# An antibody interface on L-fucose mutarotase

## A surface of mixed chemistry

The site on this bilaterian L-fucose mutarotase interleaves charged and hydrophobic side chains along a helical surface flanked by loops. A binder must cover the nonpolar groups while finding partners for the neighbouring charges it takes out of water. Here the binder is an antibody Fv.

Target sequence: MTEVDILADVNFPTSSICQCGPVEIRADGLGIPQLLEAILKLLPLDTYVESPAAVMELVPSDKERGLQTAVWKEYESILFRASCTKALAKIERFEFYERAKKAFAVVATGEMALYGNLILKKGVLALSPP

Starting heavy and light variable domains: VH: QVQLVQSGAEVKKPGASVKVSCKASGYTFTSYPMHWVRQAPGQGLEWIGEFLPYSNKANYNEKFKSKATMTVDTSTNTAYMELSSLRSEDTAVYYCASMTYPLSEEAENYWGQGTLVTVSS VL: DIQMTQSPSSLSASVGDRVTITCSASSSVKPNYWYQQKPGKAPKLLIYDTSKLQSGVPSRFSGSGSGTDYTFTISSLQPEDIATYYCQQFYNNVFTFGQGTKVEIK

Folding the sequences together gives this model.
Amino acid sequence: MTEVDILADVNFPTSSICQCGPVEIRADGLGIPQLLEAILKLLPLDTYVESPAAVMELVPSDKERGLQTAVWKEYESILFRASCTKALAKIERFEFYERAKKAFAVVATGEMALYGNLILKKGVLALSPP
Amino acid sequence: QVQLVQSGAEVKKPGASVKVSCKASGYTFTSYPMHWVRQAPGQGLEWIGEFLPYSNKANYNEKFKSKATMTVDTSTNTAYMELSSLRSEDTAVYYCASMTYPLSEEAENYWGQGTLVTVSS
Amino acid sequence: DIQMTQSPSSLSASVGDRVTITCSASSSVKPNYWYQQKPGKAPKLLIYDTSKLQSGVPSRFSGSGSGTDYTFTISSLQPEDIATYYCQQFYNNVFTFGQGTKVEIK
Repeated sequence: MTEVDILADVNFPTSSICQCGPVEIRADGLGIPQLLEAILKLLPLDTYVESPAAVMELVPSDKERGLQTAVWKEYESILFRASCTKALAKIERFEFYERAKKAFAVVATGEMALYGNLILKKGVLALSPP
Repeated sequence: QVQLVQSGAEVKKPGASVKVSCKASGYTFTSYPMHWVRQAPGQGLEWIGEFLPYSNKANYNEKFKSKATMTVDTSTNTAYMELSSLRSEDTAVYYCASMTYPLSEEAENYWGQGTLVTVSS
Repeated sequence: DIQMTQSPSSLSASVGDRVTITCSASSSVKPNYWYQQKPGKAPKLLIYDTSKLQSGVPSRFSGSGSGTDYTFTISSLQPEDIATYYCQQFYNNVFTFGQGTKVEIK
């Protein structure tokens, strides 16, 4: 079974998305890197999916300006250290919102990074119980 | 053009401390982990740790946790490593390196020129 | 802690020879890296993620392997390849280097 959760930056429309179904969890005092590290110590990523972690792709104007996403490199470090061998996927903005509406939970954080939102696909595998 | 320029060689007595600097240019300093690696004379490479500039967090090799303290100054794009309670076995060339993880689309791997720290009585 | 053992610790070969260096870990490890270091210089990355060639590195260099055993090959040794070669692995929160393999020309 795969649980999909969103770690949301301060700009994510958490309340609006959660009206579509996801559980809203508040973690306003935490950044996403700290929360991600803690989550991965408790729950494994789903190793059966191609992209167990994903961020929102930059819109064309931000790509053209060369907007830097420093926080993504820290996600990569944390994921690598938690034995994730698959690349951090990049999902177009509207597709990201559609996936978020179908998530189990959205964790609203105090993360100030632009494009800091992170989708996690966490696994509870039938062959490898927690 | 990415450059990592380290501070000059240091000679220290046992028990002293030393602070090595690594000034970065040619890239967004907060976008990449900064690693520290040492090499004693005639020996191989040892990883000391990594620093994550965005979250201001260090991950140390346990062997060096009580020896090394890594910090950064984002206003000057400079990474620092302080070595405390120096002993003769701490004599080595200390490198900073900016690296990406294999999860990235492209490998970034840039090294400073090295800083020789000599600890002798 | 993981122990990385490179084999051989040194070798001497002729220009044009195929050179093979192995790196064995005490436990199953993550993606493997290979570095070249010339005297007085910082290490230079040649191979990342086990088999991927770093930009600007000649195609005579290659890497392969999985689990605990990794291999680095120079298909046709050149005079400028005189150096010490290091493997690097990540395991249990630590990047660990092998002890190095010194390559010389006969």

All structures and binding outcomes below are computational estimates, and none has been measured. Numbering is sequential along each chain. Binder residues are labelled heavy or light, and all others belong to the target.

At the outset, CDR-H2 gathers around target E74, while CDR-H3 and the light chain surround target F80. Salt bridges join heavy E50 to R81, heavy K57 to E37 and heavy E105 to K90. Each step modifies the working design, meaning the best so far, and is compared with it.

## CDR-H2 and CDR-H3 along the helix

The first step examines heavy S55K + S104Y, and the result is a large predicted loss of binding. Heavy S55, in CDR-H2, hydrogen-bonds to E74, and heavy S104, in CDR-H3, to K73 and E76. The variant cannot be placed reliably on the target. Longer side chains may not fit these close polar contacts, though either substitution could be responsible.

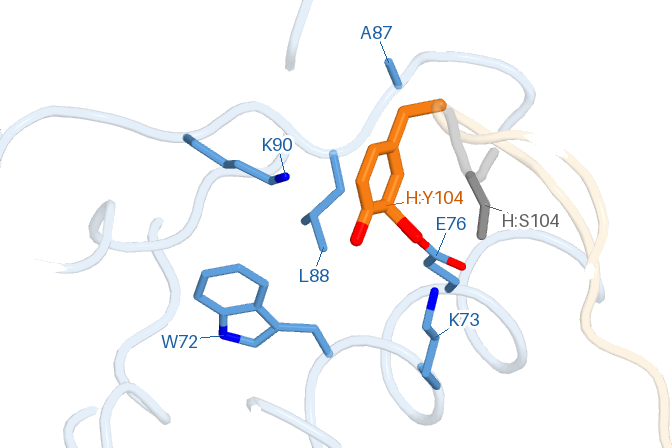
Heavy S104Y near target K73, E76 and K90, with the old side chain in gray, the new one in orange and target residues in blue. These views use one predicted model apiece and draw its polar contacts as dashes; the description keeps to bonds found in a majority of the models.

According to the model, heavy Y32S + L103I likely enhances binding. In CDR-H1, the serine gives up most of the tyrosine's packing against K73. In CDR-H3, the isoleucine keeps the leucine's contacts with E76, L79, F80 and T85 and adds K86. Branching closer to the backbone may suit this junction of helix and loop, although neither substitution is tested alone. Both enter the working design.

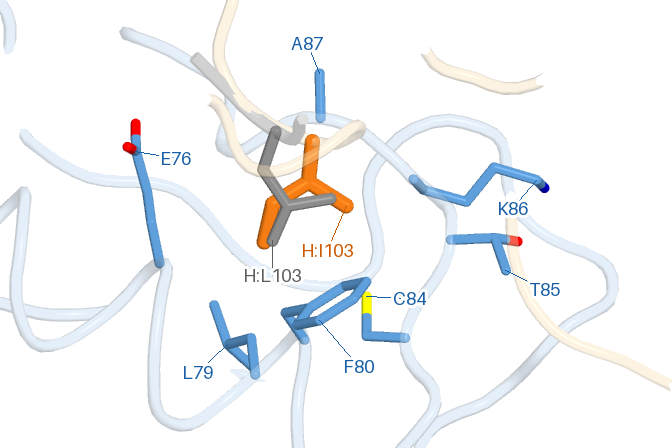
Heavy L103I among target E76, L79, F80, T85 and K86.

With heavy L52N + Y101T, the working design is expected to remain much the better binder. Heavy L52 rests against E74, while heavy Y101 hydrogen-bonds to S77 and lies against S77 and F80. No dependable pose emerges for the variant. A polar amide and a short threonine plausibly cover less of the helix.

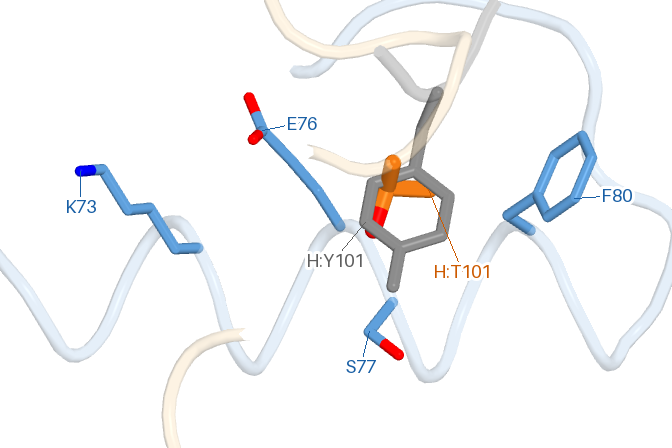
Heavy Y101T beside target K73, E76, S77 and F80.

For heavy Y54Q + Y101L, the computed outcome is strongly negative. In the working design, heavy Y54 of CDR-H2 lies against target P33, V71, E74, E111 and A113 and hydrogen-bonds to E74, E111 and A113. The variant's placement is uncertain, but it lacks both aromatic rings, and leucine cannot offer S77 a hydroxyl.

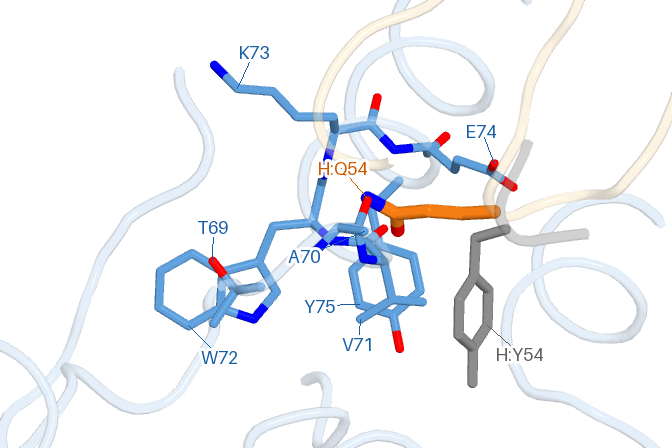
Heavy Y54Q near target V71, K73 and E74, with the variant laid onto the earlier design's pose.

Against the working design, heavy L52E + N59R loses heavily on predicted affinity. The original CDR-H2 residues contact E74 and R81, respectively. The model settles on no clear complex, but like-charge repulsion is a reasonable inference, since the substitutions would put an acid beside E74 and an arginine beside R81.

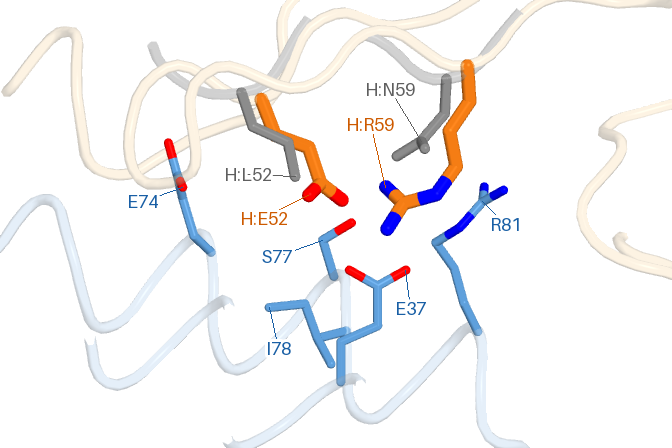
Heavy L52E + N59R near target E74, S77 and R81, with the variant laid onto the earlier design's pose.

## The surroundings of target E74 and F80

Heavy P53T + light F90I is predicted to weaken binding greatly. The threonine forms a backbone hydrogen bond with E74, which the proline only grazes. In CDR-L3, isoleucine still meets F80 and R81, as phenylalanine does. Elsewhere, heavy L52 reaches I78, but heavy Y101 leaves S77 and heavy P102 leaves F80. Losing either the proline's rigidity or the flat aromatic face may unsettle CDR-H3 on the helix.

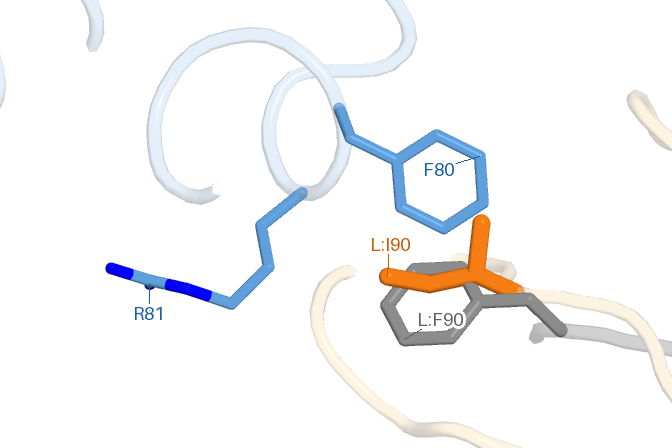
Light F90I against target F80 and R81.

The next step examines heavy T28I + L52M and finds a large loss in computed binding. The isoleucine, in CDR-H1, turns a marginal contact with Q68 into packing, and methionine lies against E74 just as leucine does. The hydrogen bond from heavy Y101 to S77 disappears, but the contacts do little to explain so large a decline.

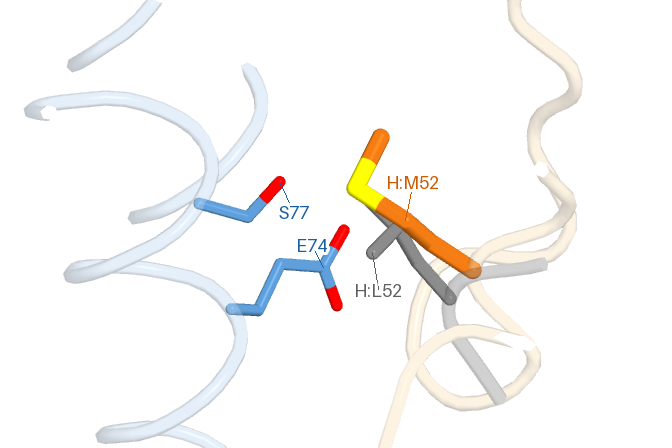
Heavy L52M beside target E74 and S77.

The model indicates that heavy L52G + Y54F likely diminishes binding sharply. Glycine removes the side chain resting on E74, and phenylalanine keeps the ring of heavy Y54 but lacks a hydroxyl to offer E111. Without a trustworthy pose, these possible costs cannot be separated.

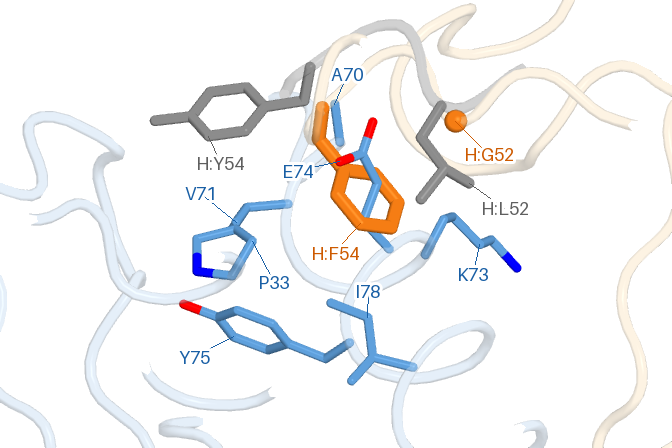
Heavy L52G + Y54F near target P33, V71, E74 and I78, with the variant laid onto the earlier design's pose.

With heavy F29Y + Y54R, the working design is expected to be outperformed. Heavy position 29, in CDR-H1, has no persistent target contact before or after. The arginine gives up the tyrosine's contacts with target P33 and A113, but keeps the packing on V71 and E74 and the backbone hydrogen bond to E74. It adds a backbone hydrogen bond with Q34 and forms a salt bridge with E111. Nearby, heavy P33 now meets E74, heavy E105 meets A87 and heavy E108 meets K73.

A long cationic side chain plausibly suits this acidic patch, though an indirect effect of heavy F29Y remains possible. The hydrogen bond from heavy Y101 to S77 is lost here too, so it appears dispensable. Both substitutions are carried forward.

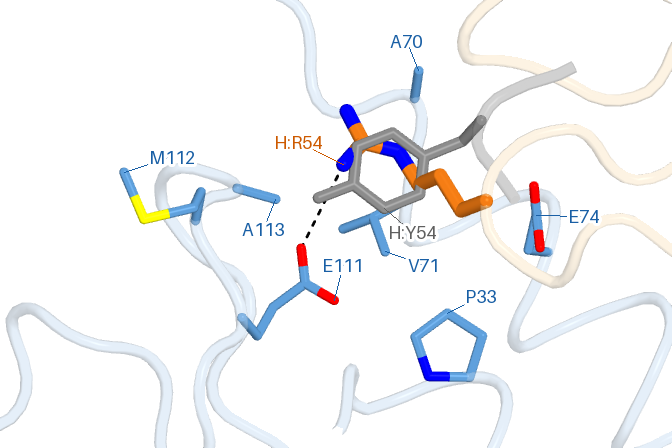
Heavy Y54R among target P33, V71, E74, E111 and A113.

## The helix face around target S77 and I78

For heavy S55L + Y101I, the computed outcome is negative. Leucine keeps the backbone hydrogen bond to E74 and spreads over target P33, Q34, E37 and I78, but loses the serine's side-chain bond to E74. Isoleucine contacts E76 where the tyrosine lies on S77, and heavy K57 stops packing against E37. Added nonpolar surface among acidic groups apparently fails to repay these losses.

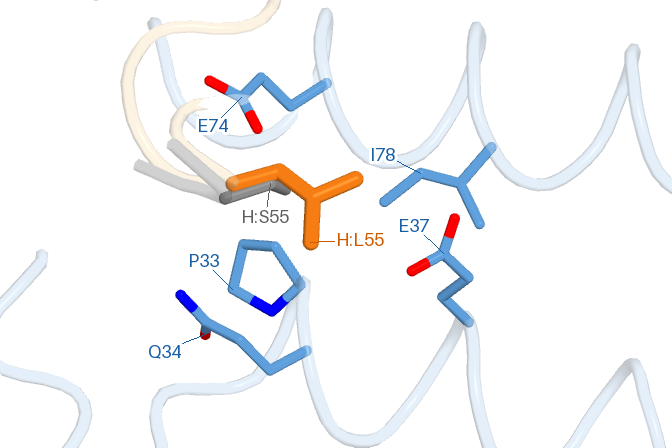
Heavy S55L among target P33, Q34, E37, E74 and I78.

Heavy L52F + E106D loses by a wide margin on predicted affinity. Leucine in the working design touches E74 and I78, whereas phenylalanine touches E74 and S77. In CDR-H3, the shorter acid gives up a faint contact with K73. Heavy R54 gains a salt bridge to E74 but loses its packing and backbone hydrogen bond there, and heavy P33 also withdraws. The ring may disturb the close fit around E74.

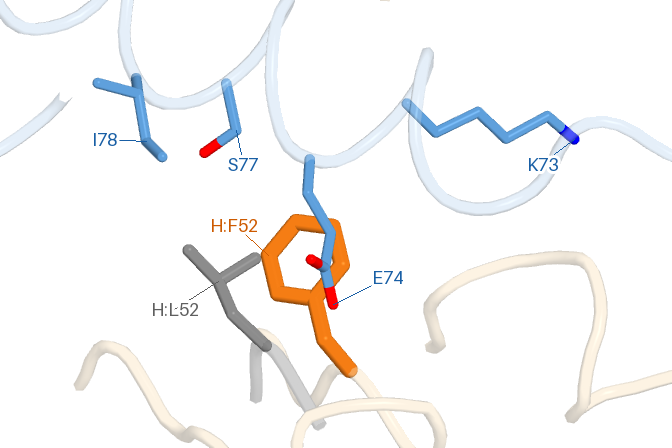
Heavy L52F beside target K73, E74, S77 and I78.

Heavy L52Y + light F90L is predicted to weaken binding severely. The pair adds bulk beside E74 and I78 and removes the ring lying against F80 and R81. The binding arrangement is unresolved, so crowding at one site and poorer coverage at the other are only possibilities.

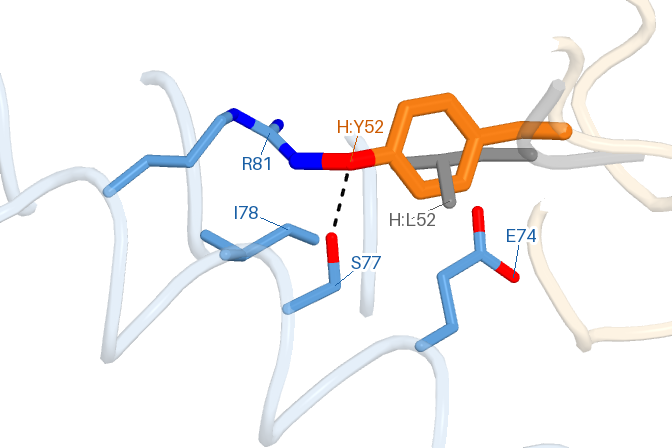
Heavy L52Y near target E74, S77, I78 and R81.

When heavy L52V + Y101L is examined, the result is a large predicted loss. Valine may be too short to span E74 and I78, and leucine lacks the ring that covers S77. No reliable complex is obtained to distinguish these explanations.

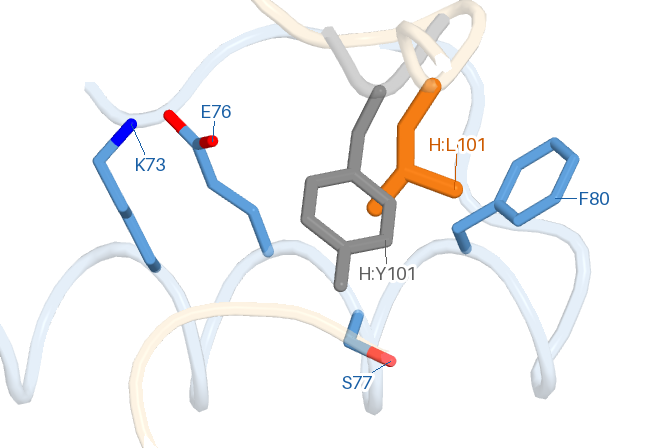
Heavy Y101L near target K73, E76, S77 and F80.

## Polar contacts at target E76 and R81

According to the model, heavy P53G + S104Y likely reduces binding greatly. Glycine gains a backbone hydrogen bond to E74 that the proline lacks. Tyrosine trades the serine's hydrogen bond to E76 for packing on E76, A87, L88 and K90 and a bond to the L88 backbone. Heavy Y101 now hydrogen-bonds to R81, while heavy I103 moves from L79 to A87 and heavy E105 leaves A87. The bulky ring may displace CDR-H3, or glycine may make CDR-H2 too flexible.

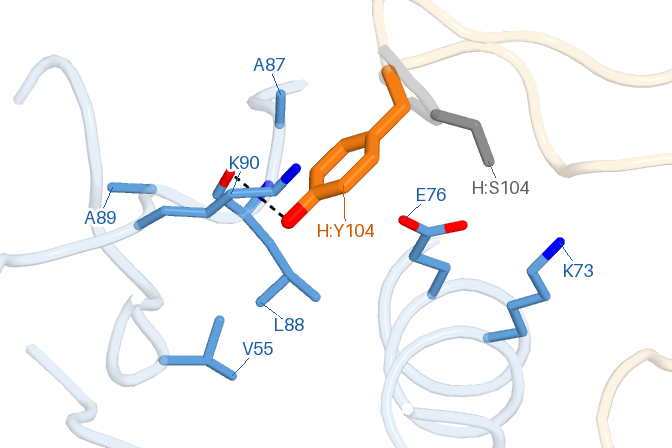
Heavy S104Y among target E76, A87, L88 and K90.

With heavy S31W + E50Q, the working design is expected to remain by far the better binder. Heavy S31, in CDR-H1, only brushes A70 and E74, while heavy E50, in CDR-H2, hydrogen-bonds to S77 and pairs with R81. The variant has no well-defined pose. Neutral glutamine cannot form that salt bridge, and tryptophan may also crowd the helix.

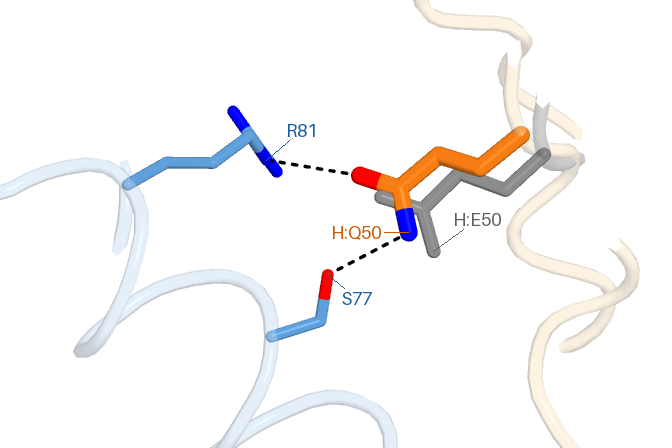
Heavy E50Q beside target S77 and R81.

## The interface as a whole

The best design carries heavy F29Y + Y32S + Y54R + L103I. It is predicted to bind far better than the starting Fv, and its interface is modelled with confidence.

Resulting sequences: VH: QVQLVQSGAEVKKPGASVKVSCKASGYTYTSSPMHWVRQAPGQGLEWIGEFLPRSNKANYNEKFKSKATMTVDTSTNTAYMELSSLRSEDTAVYYCASMTYPISEEAENYWGQGTLVTVSS VL: DIQMTQSPSSLSASVGDRVTITCSASSSVKPNYWYQQKPGKAPKLLIYDTSKLQSGVPSRFSGSGSGTDYTFTISSLQPEDIATYYCQQFYNNVFTFGQGTKVEIK

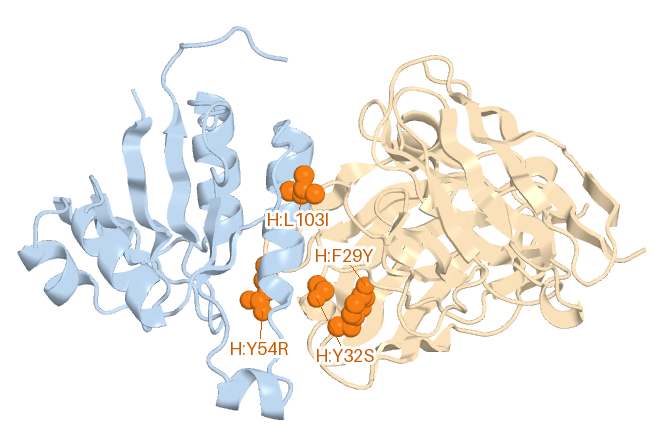
The whole final complex, with the target in pale blue, the binder in pale orange and side chains that differ from the start as orange spheres.

Because every step pairs substitutions, preferences at single positions are inferences. Around target E74, the predictions favor a leucine at heavy 52 that also reaches I78, a proline at heavy 53, an arginine at heavy 54 paired with E111, and a small hydrogen-bonding serine at heavy 55. Around F80, they favor heavy P102, a branched aliphatic residue at heavy 103 and an aromatic ring at light 90. Tyrosine at heavy 101 covers S77, and serine at heavy 104 bonds to E76. Complementary charges frame these contacts, with heavy E50 facing R81, heavy K57 facing E37 and heavy E105 facing K90.

The predictions discourage replacing heavy L52 or Y101, enlarging the serines at heavy 55 and 104, removing the ring at light 90, and neutralizing or reversing the charge that faces R81. They favor a close fit to the helix with matched charges over extra contacts gained through bulk.